Student: The target is an SGNH hydrolase-type esterase domain-containing protein from Paenibacillus.

Target sequence: MSLSATISNLENGKHQHIVVYGTSLTEGGAWVSGLKEILDRRFPGQVKLTNSAKAAQWSGWGVEHLEERVIAFAPDAVFLEFAINDSYLPYQTSITKCGENLNALIDRLRAANKNCEILLMTMNPPVREHLEIRPLIEQYYQVYRDTARLRGLLLIDHYPVWRRMLDENPAEFDRLIPDGIHPSDEGSTTITLAEIVKTWL

Starting nanobody, numbered sequentially along the chain: DVQLQESGGGLVQAGGSLRLSCAASGSTDLLISMGWWRQAPGKEREFVARIDILGKTRLADSVKGRFTISIDSAENTLALQMNRLKPEDTAVYYCFAQDVGLYWGQGTQVTVSS

Tutor: Every structure and binding effect here is computed rather than measured.

Student: The first step is Q98G in the binder's CDR3, where Q98 hydrogen-bonds to the backbone of target T190. Does it impair binding?

Tutor: Yes, predicted binding is impaired. Glycine makes no lasting contact, so the missing hydrogen bond is the likely cost. Q98 stays.

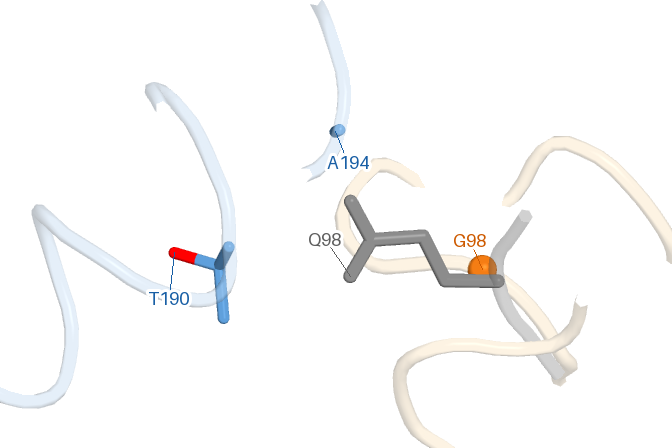
Q98G beside target T190 and A194, with the old side chain gray, the new residue orange and target residues blue. These views use one predicted model apiece and draw its polar contacts as dashes; only those that persist from model to model count as bonds in the text.

Student: In CDR2, D52 grazes target T189, while R58 forms a salt bridge with target E186 and lies against the like-charged R175. Is the D52E plus R58K variant stronger or weaker than the running best?

Tutor: Much weaker, by prediction, with no reliable binding pose. The charges are unchanged, which suggests that side-chain length or shape matters, but either mutation could be responsible. Neither is kept.

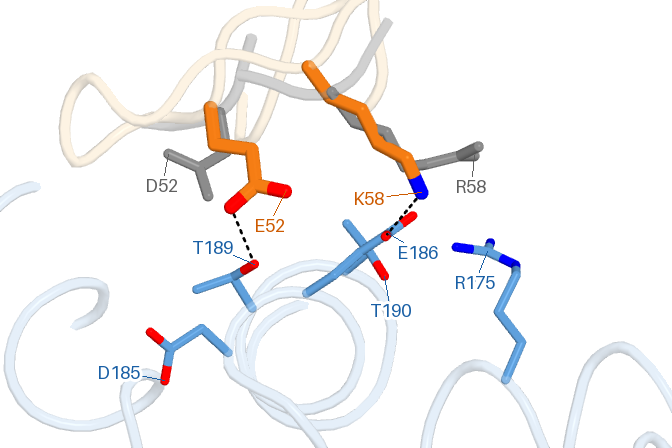
D52E and R58K near target R175, E186 and T189.

Student: V100 in CDR3 rests against target V197 and K198. What does V100A do to affinity?

Tutor: It raises predicted affinity and enters the running best. Alanine still touches K198, and binder I32 now reaches V197. The smaller side chain may let neighbouring loops settle against this target helix.

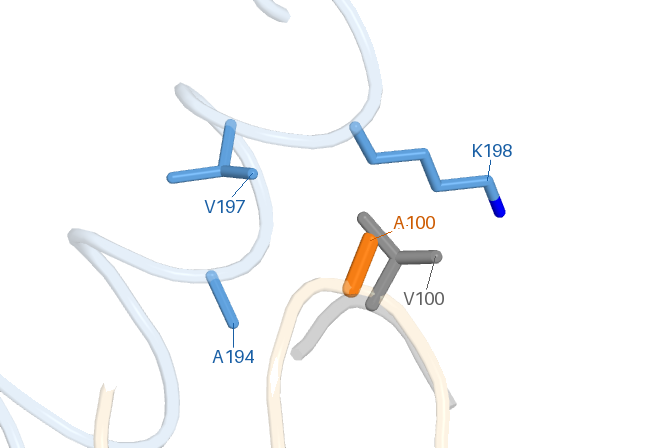
V100A beside target A194, V197 and K198.

Student: I53 in CDR2 nestles against E37, I38 and R41 on a target helix. Is I53V harmful or helpful?

Tutor: Neither; it is modelled as roughly neutral. Valine keeps only E37, while the backbone of binder L31 gains a hydrogen bond to target R41, perhaps compensating. I53 stays.

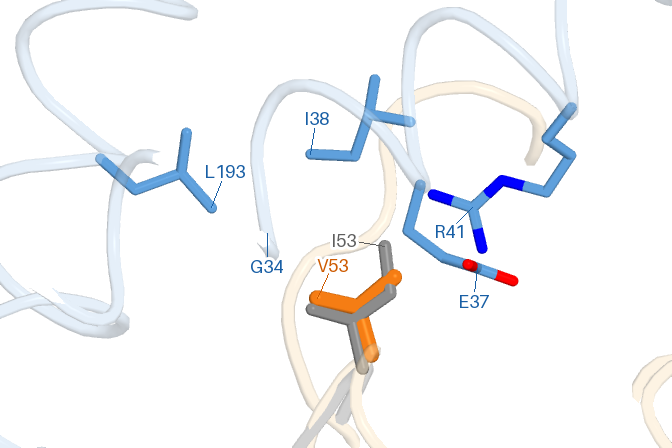
I53V beside target E37, I38 and R41.

Student: In the running best, binder D52 hydrogen-bonds to target T189. Does D52L strengthen the binder's hold?

Tutor: Yes, predicted binding strengthens, and L52 is carried forward. Leucine lies against target E186 and T189. Binder I32 trades target V197 for I38, and binder L54 and K56 add packing against target E37 and D185, respectively. Replacing a negative charge near acidic E186 with a nonpolar surface probably outweighs the lost hydrogen bond.

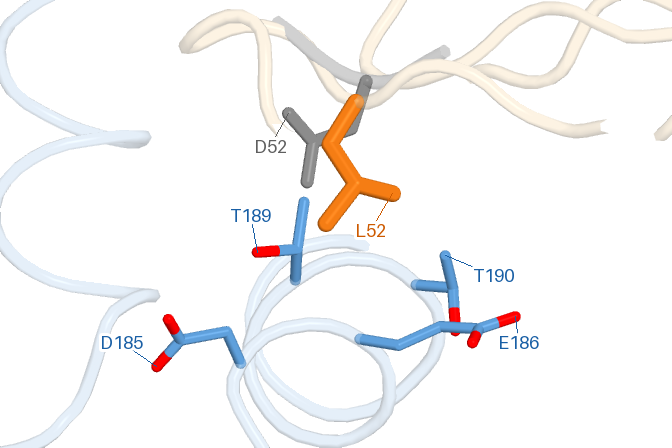
D52L among target D185, E186, T189 and T190.

Student: R50 in CDR2 forms a salt bridge with target E186 and touches T190, though it sits near the target's positive R175. Does the R50G variant bind more tightly or more loosely?

Tutor: More loosely, in the prediction. Glycine has no stable contact with the target. Arginine's salt bridge and packing seem worth any repulsion from R175, and R50 remains.

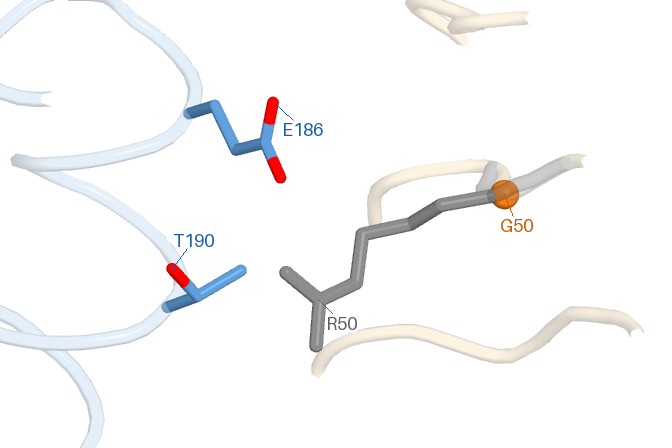
R50G beside target E186 and T190.

Student: L30 in CDR1 contacts target V197 and L201. Does L30M impair binding?

Tutor: No; predicted binding is left intact. Methionine keeps those partners and also reaches target I38 and R42. The added contacts bring no clear benefit, possibly because ordering a flexible side chain has a cost. L30 stays.

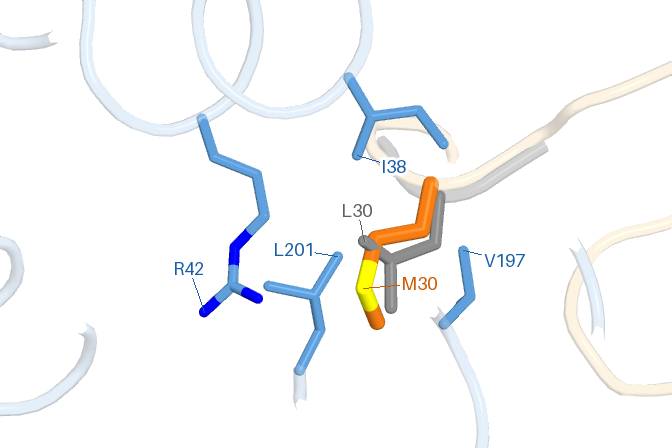
L30M among target I38, R42, V197 and L201.

Student: Binder I53 still meets target E37, I38 and R41. Is the I53D variant stronger or weaker than the running best?

Tutor: It is predicted to be far weaker and is dropped. No dependable pose emerges, so the explanation is tentative: aspartate removes nonpolar surface and would bring a negative charge near E37.

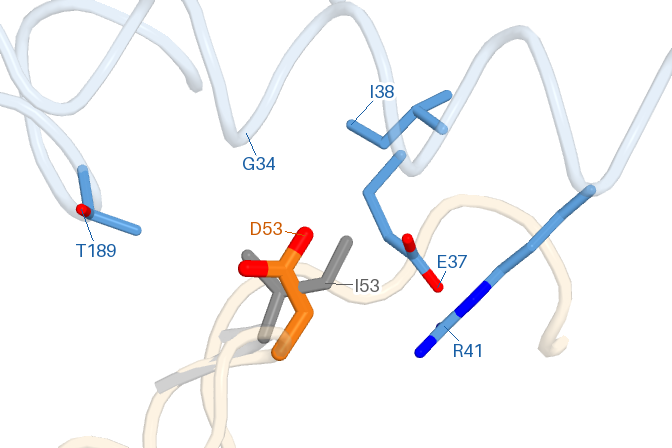
I53D laid onto the earlier design's pose, near target E37, I38 and R41.

Student: What does R50L do to affinity, replacing the binder arginine that pairs with target E186 and touches T190?

Tutor: It lowers computed affinity, so R50 is retained. Leucine touches E186 but cannot pair with its charge, and binder R58 loses its packing against target R175. Together with R50G, this suggests that nonpolar bulk cannot replace arginine's charge and reach.

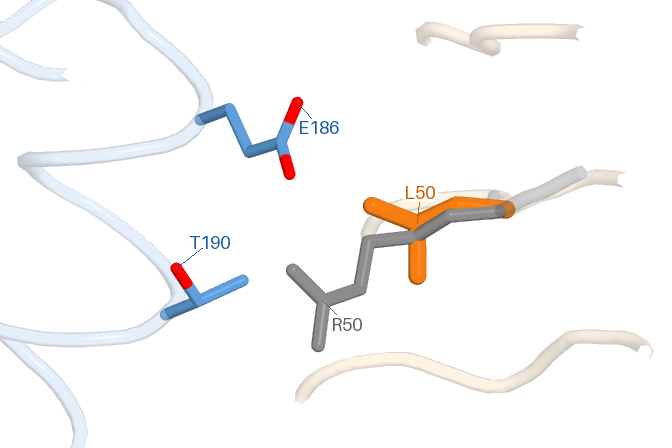
R50L beside target E186 and T190.

Student: This step combines R58S and Q98R. Binder R58 pairs with target E186 and touches R175; binder Q98 rests on target T190 and bonds to its backbone. Is the combination harmful or helpful?

Tutor: Very harmful in the model, and it is discarded. Serine only brushes E186. R98 keeps the backbone hydrogen bond, but neither it nor binder R50 packs against T190. The lost salt bridge is a plausible cause, though the mutations' effects cannot be separated.

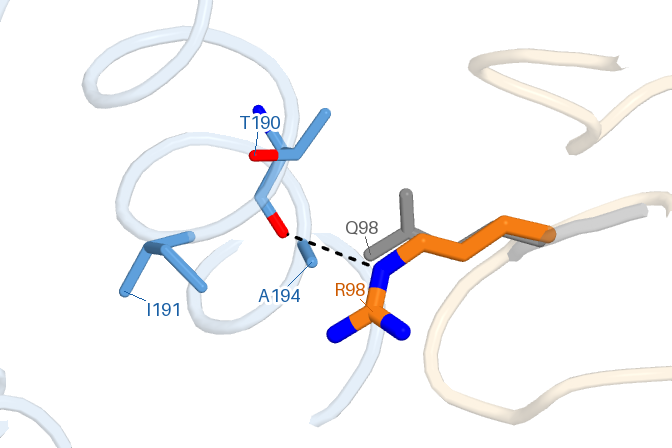
Q98R near target T190, I191 and A194.

Student: The binder's S33, in CDR1, skims target T190, and its R58 still engages target E186 and R175. Does S33R with R58Y strengthen the hold?

Tutor: No, predicted binding gets much weaker, and neither is kept. R33 lies against T190 and Y58 against E186, without a salt bridge. Binder K56 and Q98 lose packing against target D185 and T190, respectively. The missing charge at 58, crowding from R33, or both could be responsible.

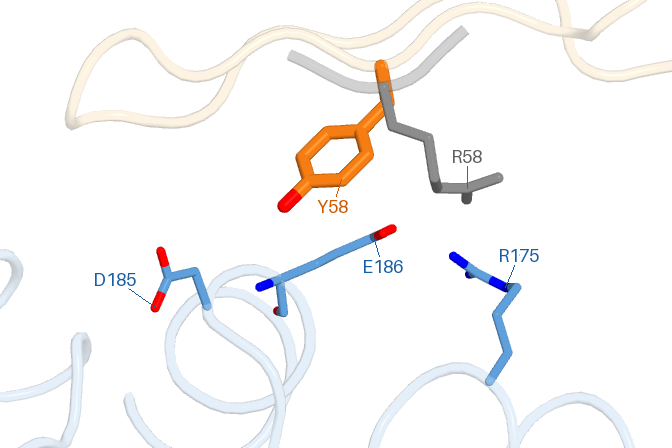
R58Y near target R175, D185 and E186.

Student: Binder A100 touches target K198. Does the A100Q variant bind more tightly or more loosely than the running best?

Tutor: More loosely, as computed, so A100 stays. Glutamine also touches K198, so the contacts don't explain the difference. Since alanine outperforms both valine and glutamine, small size may be what suits this spot.

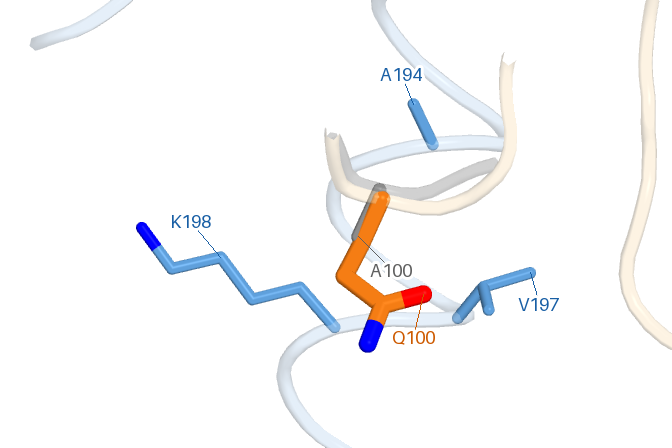
A100Q beside target A194, V197 and K198.

Student: Does I53Y impair binding, putting an aromatic ring where the binder's isoleucine meets target E37, I38 and R41?

Tutor: Yes, predicted binding is severely impaired, and I53 stays. Tyrosine retains only R41. Binder D29 and L31 gain backbone hydrogen bonds to that arginine, but binder I32 loses target I38, and binder L52 loses target E186. The ring is probably too bulky and shifts the surrounding fit.

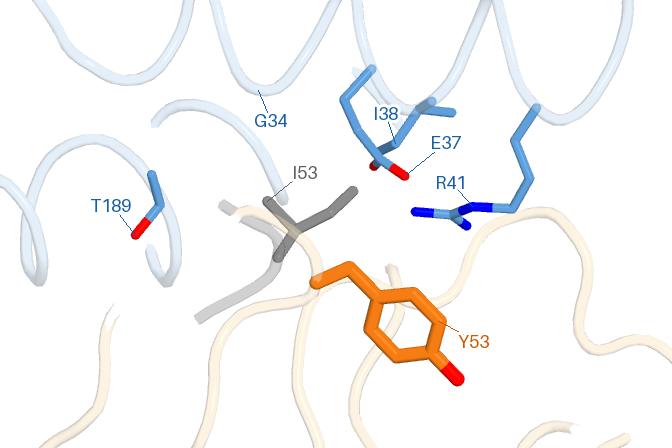
I53Y beside target E37, I38 and R41.

Student: L31 in CDR1 grazes target R41, and L102 in CDR3 has no persistent target contact. Is the L31I plus L102Y variant stronger or weaker?

Tutor: Stronger, by prediction, and both join the running best. I31 still only grazes R41, and Y102 makes no lasting contact. The contacts don't account for the gain, and neither mutation can be credited alone.

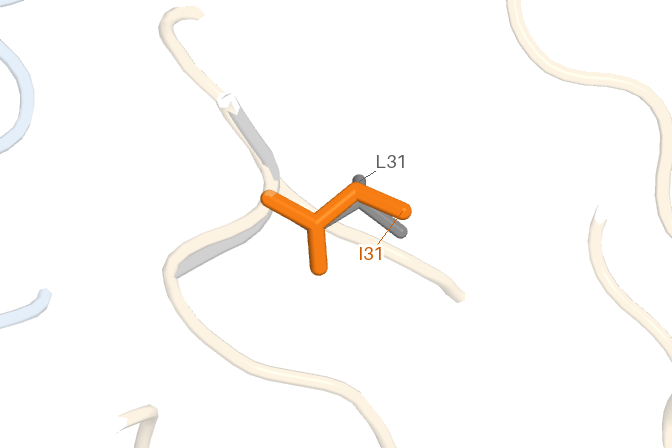
L31I, with no target residue close enough to be drawn.

Student: Binder L52 sits against target E186 and T189. What does L52R do to affinity?

Tutor: It lowers predicted affinity sharply, so L52 stays. Arginine touches target E186 and T190 and hydrogen-bonds to T189, but forms no salt bridge. Binder I32, I53 and K56 lose packing against target T189, R41 and D185, respectively. Despite the nearby acids, a long, charged side chain seems to disrupt its neighbours.

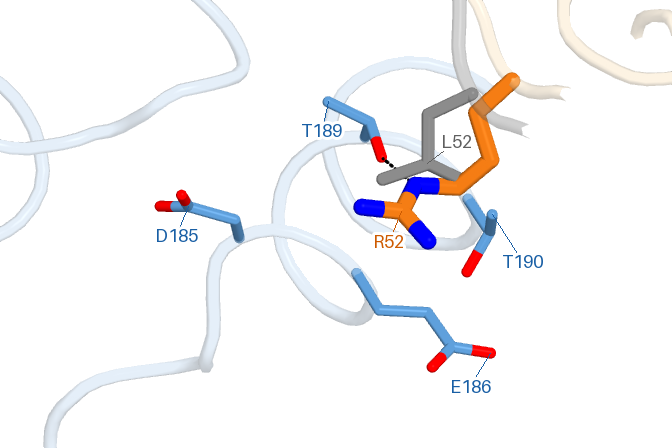
L52R among target D185, E186, T189 and T190.

Student: Which design is best overall?

Tutor: The one carrying L31I, D52L, V100A and L102Y. It is predicted to bind far better than the start, with a confidently modelled interface.

Final sequence: DVQLQESGGGLVQAGGSLRLSCAASGSTDLIISMGWWRQAPGKEREFVARILILGKTRLADSVKGRFTISIDSAENTLALQMNRLKPEDTAVYYCFAQDAGYYWGQGTQVTVSS

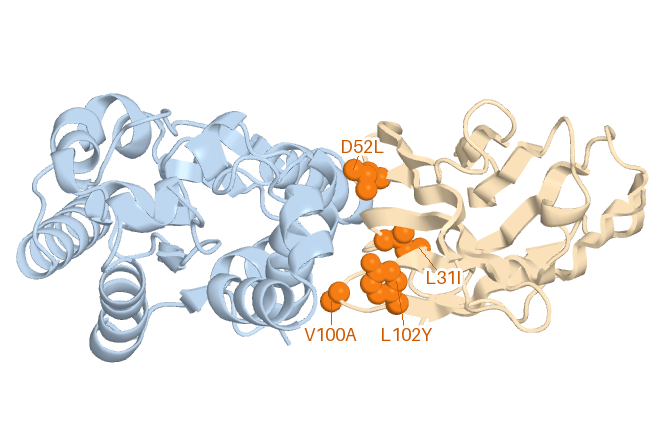
The final complex, with the target pale blue, the binder pale orange and side chains that differ from the start as orange spheres.

Student: What does this target want from a binder?

Tutor: The predictions favor positive partners for target D185 and E186: binder K56 for the former, R50 and R58 for the latter. The case for R50 is clearest, since R58 changes only alongside other mutations and K56 is untested. At binder position 52 they favor nonpolar leucine, and at 98 a side chain such as glutamine that can bond to the backbone of target T190.

Against the target helix bearing E37, I38 and R41, they favor isoleucine or valine at 53. Position 30 accepts leucine or methionine beside target V197 and L201, and position 100 does best with a small alanine by target K198. Binder I32 and L54 add nonpolar packing, and binder D29 pairs with target R42, though none of these is varied.

The predictions argue against aspartate or tyrosine at 53, arginine at 52, larger residues at 100, glycine at 98, and giving up the arginines that pair with target E186.